Target, a bacterial integrase core domain protein: MHKLGLKGIRRNKRKYSSYKGTIGKIAPNLIHRDFFAPMPNMKWHTDITEFHLNGEKLYLSPILDGCGGDIVAYSISKHPDMDLVMTMLDKAFVKETALNNCTFHTDQGCQYQNPQYQRALKLQGITQSMSRKGNSMDDV

Starting binder, a nanobody: QVQLQESGGGLVQPGGSLRLSCAASGTTSIFLLLGWYRQAPGKERELVASIFEAGLASYAESVEGRFTISRDNVKNTLYLQMNSLKPEDTAMYYCRDEIRGSWGQGTQVTVSS

A model of the two together, with the target as the first chain:
């Protein structure tokens, strides 16, 4: 979970979130907290990490592979916007080409609900997965 | 599975120095953002310093100028050089892989007058 990795133990939910309810298509949760995979390019996940450098906030968007925790690609920017995540995807897709059996997991951030993002995944044959907003919501 | 192992803690007098090490293993990929945290008895764990893969570092105000974070990307080892130690630096020190969320088990630093 948490943290803006560069702010103390304070986790303003550590990770940056632009989620404001459902603003686009929500993918089903296909991971169920099991991020490990026996082979590369079967399970990917990403989350935006905020950190501070020289008094400025920076945002890091890495792709982690469930096989061995490999960093497939990453992007960094002063702005946690669509360009941050699309640059991450562009770098990953230059590097990896056989992704039709890959499940790519995120939270429900608005950047991952954006049609541009979802189209890019679909073109690679990637299956999108999203965590649910508050696991306990299904219990009430 | 990422594994982190701290070492180099100990007992030191005020004004003394220690160098902590953290050996990171369990992946052949890079460690993108690594940090040192500390937790004094009865207090919350706090970030002390962090370092990006490219060597850019950030420090808590309380340690800036006294502590230096560094890393060896070939050995996947994180370091914390602690100079001019004060009693208030007494804590359990942990390394963390900030991206994967993995923690080490910690190494005790005790600064005693």
């Amino acid at each position: 979970m948490h943290k803006l990795g560069l702010k103390g133990i304070r986790r303003n939910k550590r990770k940056y979130s632009s989620y404001k309810g459902t603003i686009g298509k929500i993918a089903p949760n296909l991971i169920h907290r099991d991020f490990f995979a026996p082979m590369p390019n079967m399970k990917w996940h990403t989350d935006i990490t905020e950190f501070h450098l020289n008094g400025e906030k920076l945002y890091l968007s890495p792709i982690l592979d469930g096989c061995g925790g490999d960093i497939v690609a990453y992007s960094i920017s002063k702005h946690p916007d669509m360009d941050l995540v699309m640059t991450m995807l562009d770098k990953a897709f230059v590097k990896e080409t056989a992704l039709n059996n890959c499940t790519f997991h995120t939270d429900q951030g608005c950047q991952y609900q954006n049609p541009q993002y979802q189209r890019a995944l679909k073109l690679q044959g990637i299956t999108q997965s999203m965590s649910r907003k508050g696991n306990s919501m299904d219990d009430v | 599975q990422v594994q982190l192992q701290e070492s180099g803690g100990g007992l030191v007098q005020p004004g003394g120095s220690l160098r902590l090490s953290c050996a990171a293993s369990g992946t052949t990929s890079i460690f993108l953002l690594l940090g040192w945290y500390r937790q004094a008895p009865g207090k919350e764990r706090e970030l002390v310093a962090s370092i990006f893969e490219a060597g850019l570092a950030s420090y808590a105000e309380s340690v800036e100028g006294r502590f230096t974070i560094s890393r060896d990307n070939v050995k996947n080892t994180l370091y914390l050089q602690m100079n001019s130690l004060k009693p208030e630096d007494t804590a359990m020190y942990y390394c963390r892989d900030e991206i994967r969320g993995s923690w080490g088990q910690g190494t005790q630093v005790t600064v005693s007058s």

The site spans target strands bearing hydrophobic side chains, including F51, L53, L60, L64 and Y74, and the target's G68–I71 loop. Numbering is sequential along each chain, not by antibody convention, and all mutations are in the binder. Every structure and binding outcome here is a computational estimate, with nothing measured. Each step is compared with the reference, the best design so far.

## Step 1: I30K

Problem: I30 in CDR1 rests against target I71. Is the I30K variant predicted to be the better binder?

Solution: No, predicted far worse, with no reliable pose. Lysine probably brings charge to a spot that prefers a hydrophobic partner.

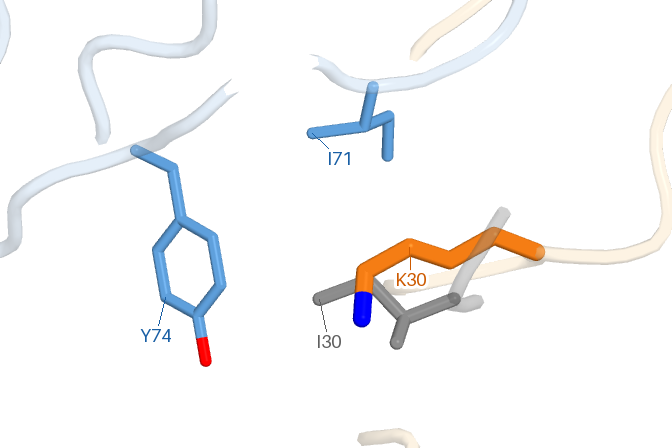
I30K beside target I71 and Y74, with the old side chain gray, the new orange and target residues blue. Dashes in these pictures mark polar contacts in a single prediction; only those that persist from model to model count as bonds in the text.

## Step 2: S29I, L32Y

Problem: In CDR1, S29 hydrogen-bonds to target D70 and the I71 backbone, while L32 contacts target L60 and Y74. Would I regret ordering S29I with L32Y?

Solution: Probably; predicted binding gets much worse, and the binder cannot be placed confidently. Lost hydrogen bonds or tyrosine's bulk could be responsible.

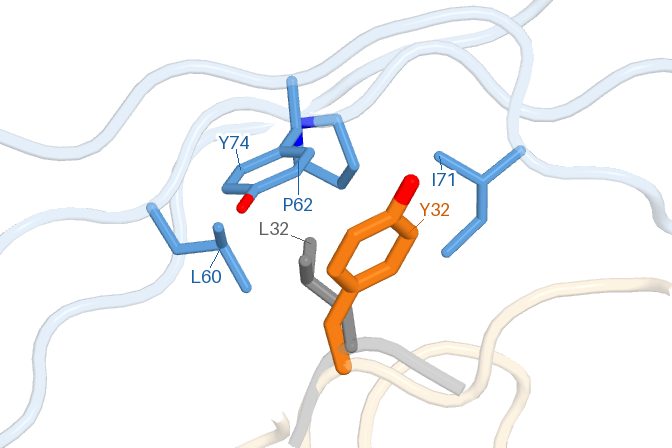
L32Y beside target L60, P62, I71 and Y74.

## Step 3: I30S, L56I, I99V

Problem: I30 contacts target I71, CDR2's L56 meets target L53, and CDR3's I99 lies against target T49, L60, P62 and L64. Could I30S, L56I and I99V weaken the interaction?

Solution: Yes, it is predicted to weaken greatly, leaving no dependable pose. Losing hydrophobic bulk at position 30 is one plausible cause, but no mutation is isolated.

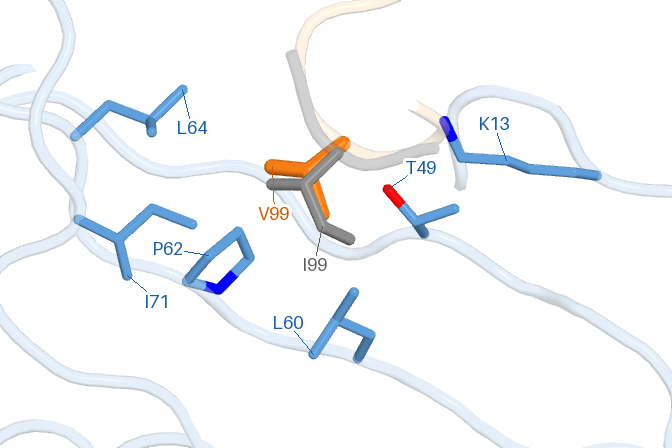
I99V beside target T49, L60, P62 and L64.

## Step 4: S29I

Problem: S29 hydrogen-bonds to the target loop at D70 and I71. Does S29I alone render the binder less effective?

Solution: Yes, far less in the prediction, with no trustworthy pose. Isoleucine lacks the hydroxyl and may crowd the loop. This mutation could account for step 2 by itself, leaving L32Y's effect unknown.

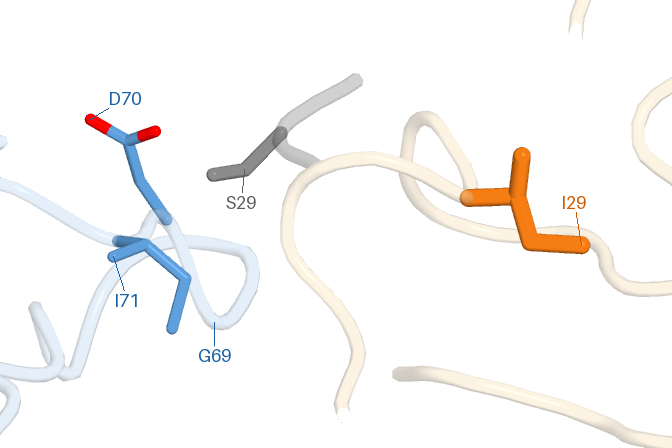
S29I, laid onto the earlier pose, beside target G69, D70 and I71.

## Step 5: S50I

Problem: S50 in CDR2 makes no consistent target contact. Is S50I predicted to bind better?

Solution: Yes, predicted better, and it becomes the reference. I50 only brushes target F51 and H52, but the pose shifts so that binder F52 reaches target I76 and binder S58 meets target L53. The benefit may come from this reseating of CDR2.

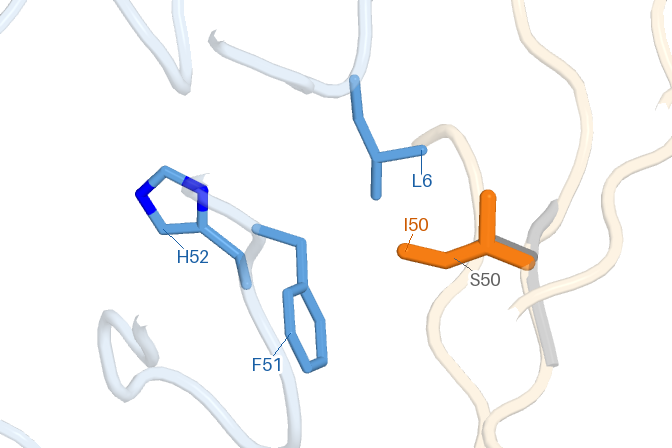
S50I beside target L6, F51 and H52.

## Step 6: L33N, R96K, E98P

Problem: L33 in CDR1 contacts target F51. In CDR3, E98 leans on target L4, which binder R96 grazes. Would I regret ordering L33N, R96K and E98P?

Solution: Probably; computed binding gets worse. In a different pose, N33 meets target Y74, K96 has no steady partner, and P98 skims target L6 and Y74. Losing leucine's hydrophobic contact may matter, as may proline's constraint on CDR3.

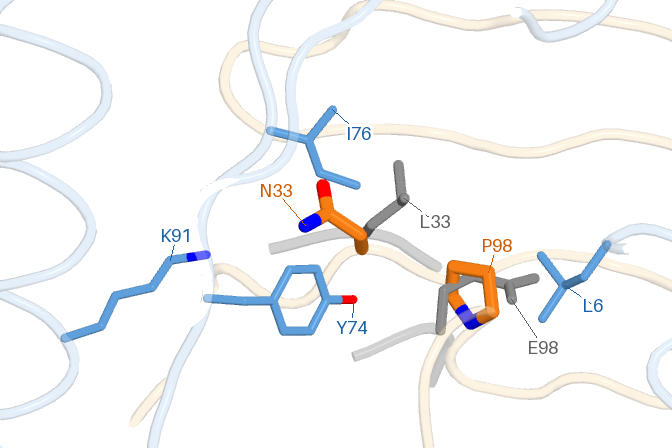
L33N and E98P near target L6, Y74 and I76, with the old binder laid onto the new pose.

## Step 7: L56S, S58L

Problem: L56 and S58 both contact target L53, and S58 hydrogen-bonds to the target H52 backbone. Could L56S with S58L weaken the interaction?

Solution: Yes, severe weakening is predicted, and no convincing pose emerges. The swap probably sacrifices both a hydrophobic contact and a hydrogen bond.

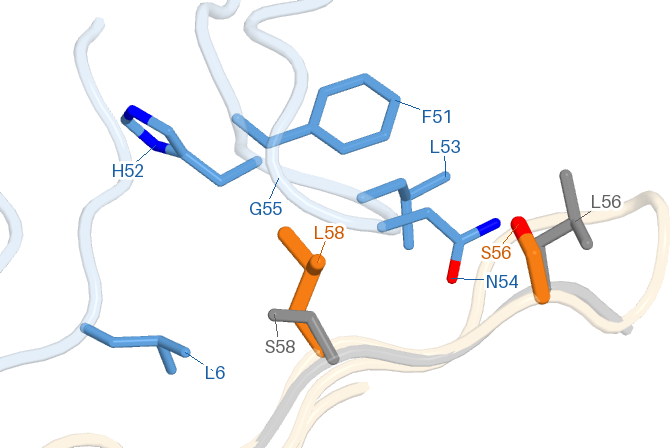
L56S and S58L, laid onto the earlier pose, near target H52, L53 and N54.

## Step 8: S29D, L56R

Problem: S29 hydrogen-bonds to target D70 and I71, and L56 rests on target L53. Do S29D and L56R make the binder less effective?

Solution: Yes, less effective as modelled. D29 keeps the backbone bond to target I71 but puts negative charge beside target D70. R56 still contacts target L53, while the shifted pose separates binder R100 from target L64. Charge repulsion is a likely contributor, though L56R may share the blame.

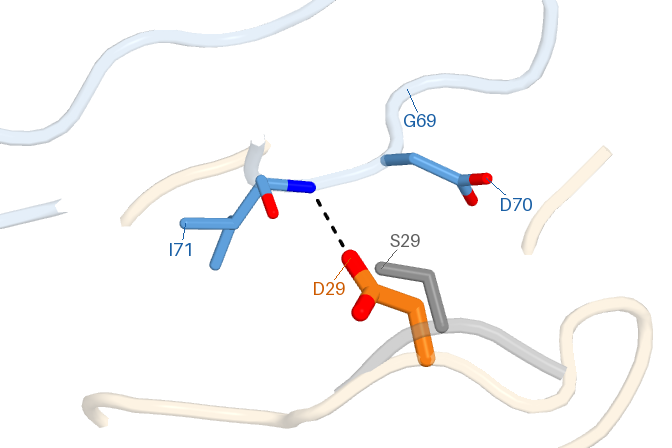
S29D beside target G69, D70 and I71.

## Step 9: L33F, I99R

Problem: L33 touches target F51, and I99 sits against target L60, P62 and L64. Is L33F with I99R predicted to bind better?

Solution: No, predicted far worse, without a reliable pose. Arginine's charge seems ill-suited to that hydrophobic patch, and phenylalanine could also crowd its neighbours.

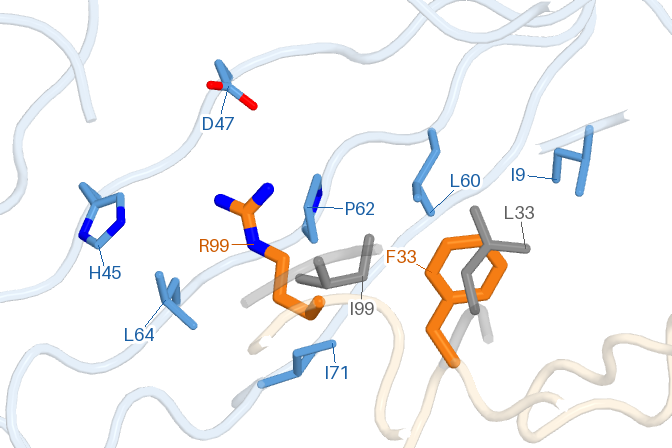
I99R and L33F with target L60, P62, L64 and I71.

## Step 10: F52L, Y59A

Problem: In CDR2, F52 contacts target L60, Y74 and I76, while Y59 grazes target L6. Would I regret ordering F52L with Y59A?

Solution: No, predicted binding improves, and both mutations join the reference. The pose shifts, with L52 against target F51, L53 and I76 and A59 making no lasting contact. Leucine may fit these strands better than the ring does, although removing the tyrosine could also help.

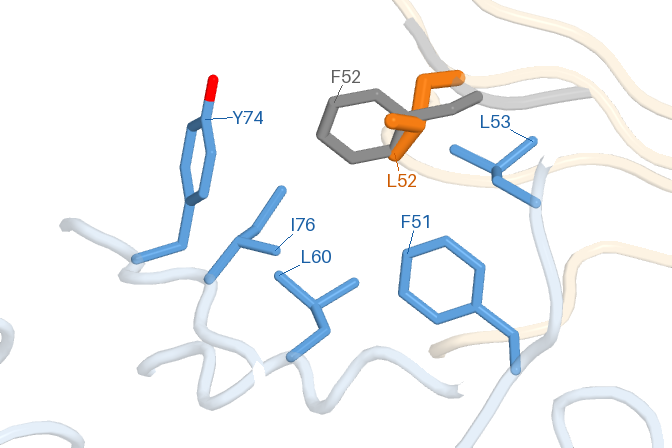
F52L among target F51, L53, L60, Y74 and I76.

## Step 11: S29G, I30Y, I99V

Problem: S29 touches target D70 and bonds to the I71 backbone, I30 contacts target I71 and Y74, and I99 meets target L60, P62 and L64. Could S29G, I30Y and I99V weaken the interaction?

Solution: Unlikely; they are expected to strengthen it, and all three are carried forward. G29 loses serine's contacts, Y30 rests on target I71, and V99 meets target P62, L64 and I71. In the shifted pose, binder T27 settles against target G68 and binder T28 hydrogen-bonds to target D70. Glycine may let CDR1 rearrange, but the credit cannot be divided.

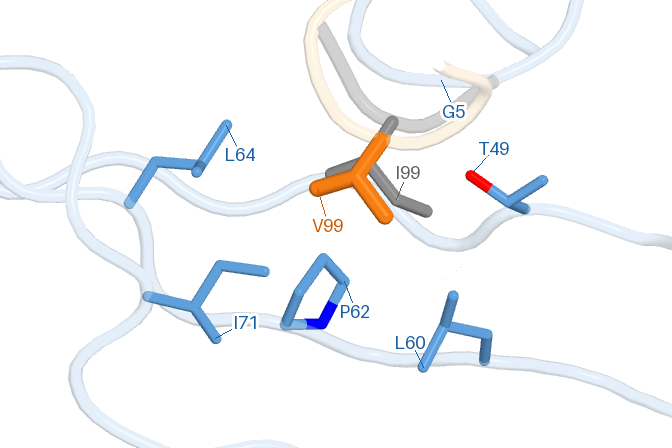
I99V among target L60, P62, L64 and I71.

## Step 12: G29S, L52F, V99I

Problem: G29 has no regular partner, L52 contacts target F51, L53 and I76, and V99 contacts target P62, L64 and I71. Do the reversions G29S, L52F and V99I make the binder less effective?

Solution: Yes, much less by prediction. The pose shifts, S29 regains no contacts, and F52 keeps only target I76, although I99 adds target L60. Poorer packing at position 52 may explain part of the loss.

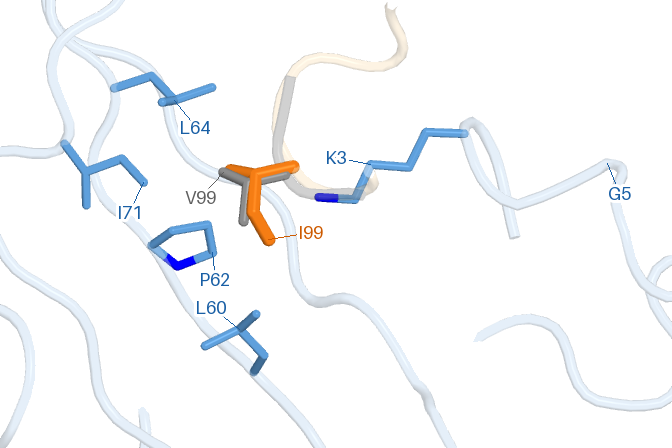
V99I beside target L60, P62, L64 and I71.

## Step 13: L56N, S58G

Problem: L56 and S58 both lie against target L53. Is L56N with S58G predicted to bind better?

Solution: No, predicted far worse. Both new residues only graze target L53, and a shift brings binder R96 near the like-charged target R11. Losing hydrophobic cover on the target leucine is a likely cost.

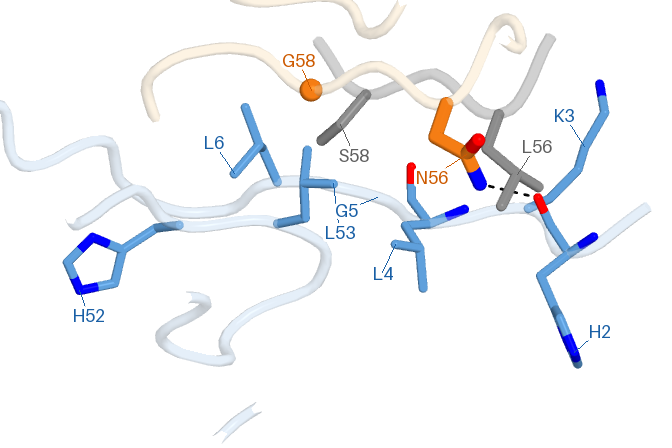
L56N and S58G near target L6, H52 and L53.

## Step 14: A54D, S58G

Problem: A54 in CDR2 has no consistent target contact, while S58 meets target L53. Would I regret ordering A54D with S58G?

Solution: Not really; predicted binding is about the same, and the reference stays. D54 finds no partner, G58 skims target L53, and a shift lets binder E53 hydrogen-bond to target Y74. This points to L56N as the main cost in step 13, unless A54D compensates here.

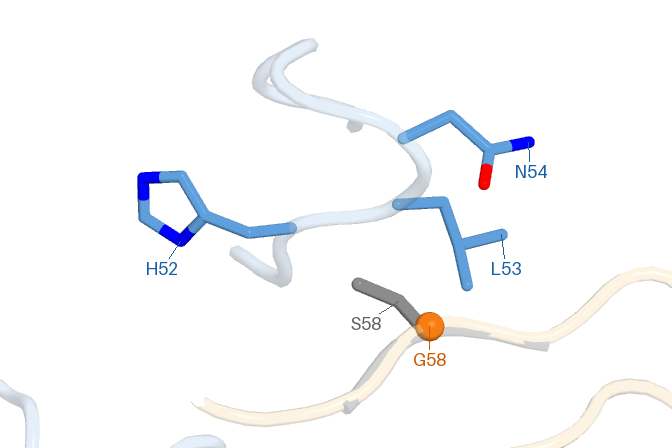
S58G beside target H52, L53 and N54.

## Step 15: I50S

Problem: I50 lightly touches target F51 and H52. Could I50S weaken the interaction?

Solution: Yes, the predicted loss is large. The pose shifts, and S50 only brushes target H52. Such light contacts do not explain the size of the effect; as in step 5, isoleucine may help seat CDR2.

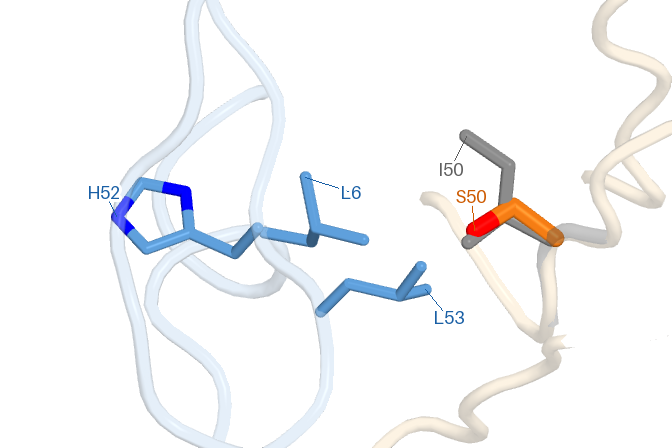
I50S near target L6, H52 and L53, with the old binder laid onto the new pose.

## Step 16: I50S, L52F, V99I

Problem: I50 brushes target F51 and H52, L52 contacts target F51, L53 and I76, and V99 meets target P62, L64 and I71. Do I50S, L52F and V99I render the binder less effective?

Solution: Yes, far less as computed. In the shifted pose, S50 grazes target L6, F52 retains only target I76, and I99 adds target L60. Given step 15, I50S alone could explain the drop.

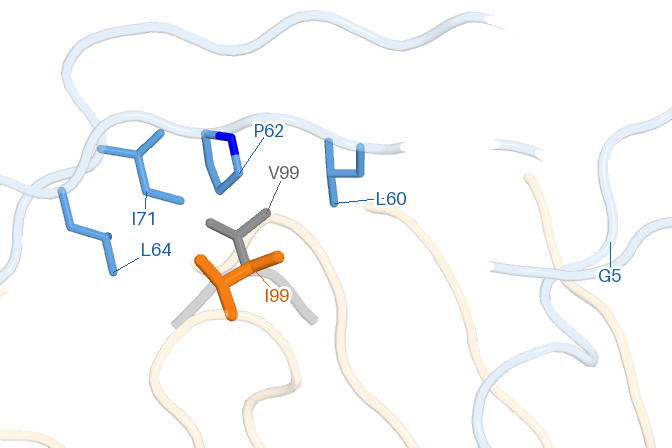
V99I with target G5, L60, P62, L64 and I71.

## What the target favors

The best design comes from step 11 and carries S29G, I30Y, S50I, F52L, Y59A and I99V. It is predicted to bind far better than the start, with a confidently modelled interface.

Final binder: QVQLQESGGGLVQPGGSLRLSCAASGTTGYFLLLGWYRQAPGKERELVAIILEAGLASAAESVEGRFTISRDNVKNTLYLQMNSLKPEDTAMYYCRDEVRGSWGQGTQVTVSS

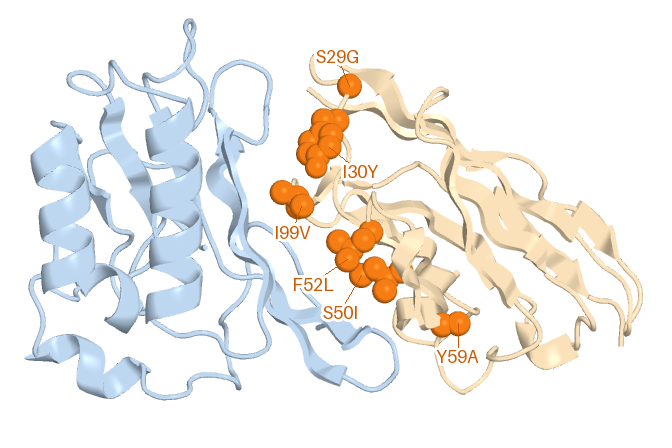
The final complex, with the target pale blue, the binder pale orange and mutated side chains as orange spheres.

The predictions favor a largely hydrophobic binding face. In CDR2, that means isoleucine at 50, the only gain isolated by a single mutation, with L52 against target F51, L53 and I76 and L56 on target L53. In CDR1, Y30 covers target I71, L32 meets target L60, I71 and Y74, and L33 meets target F51. CDR3's compact V99 fits against target P62, L64 and I71.

Hydrogen bonds hold the target loop: binder T27 and R100 reach the backbone of target G68 and G69, and binder T28 reaches target D70. Binder position 29 fares best when small, while 58 appears to tolerate glycine.

The predictions disfavor isoleucine at 29, lysine at 30 and serine at 50. Combined mutations also suggest, less certainly, avoiding negative charge beside target D70, arginine at 99, and polar replacements for the leucines at 33 and 56.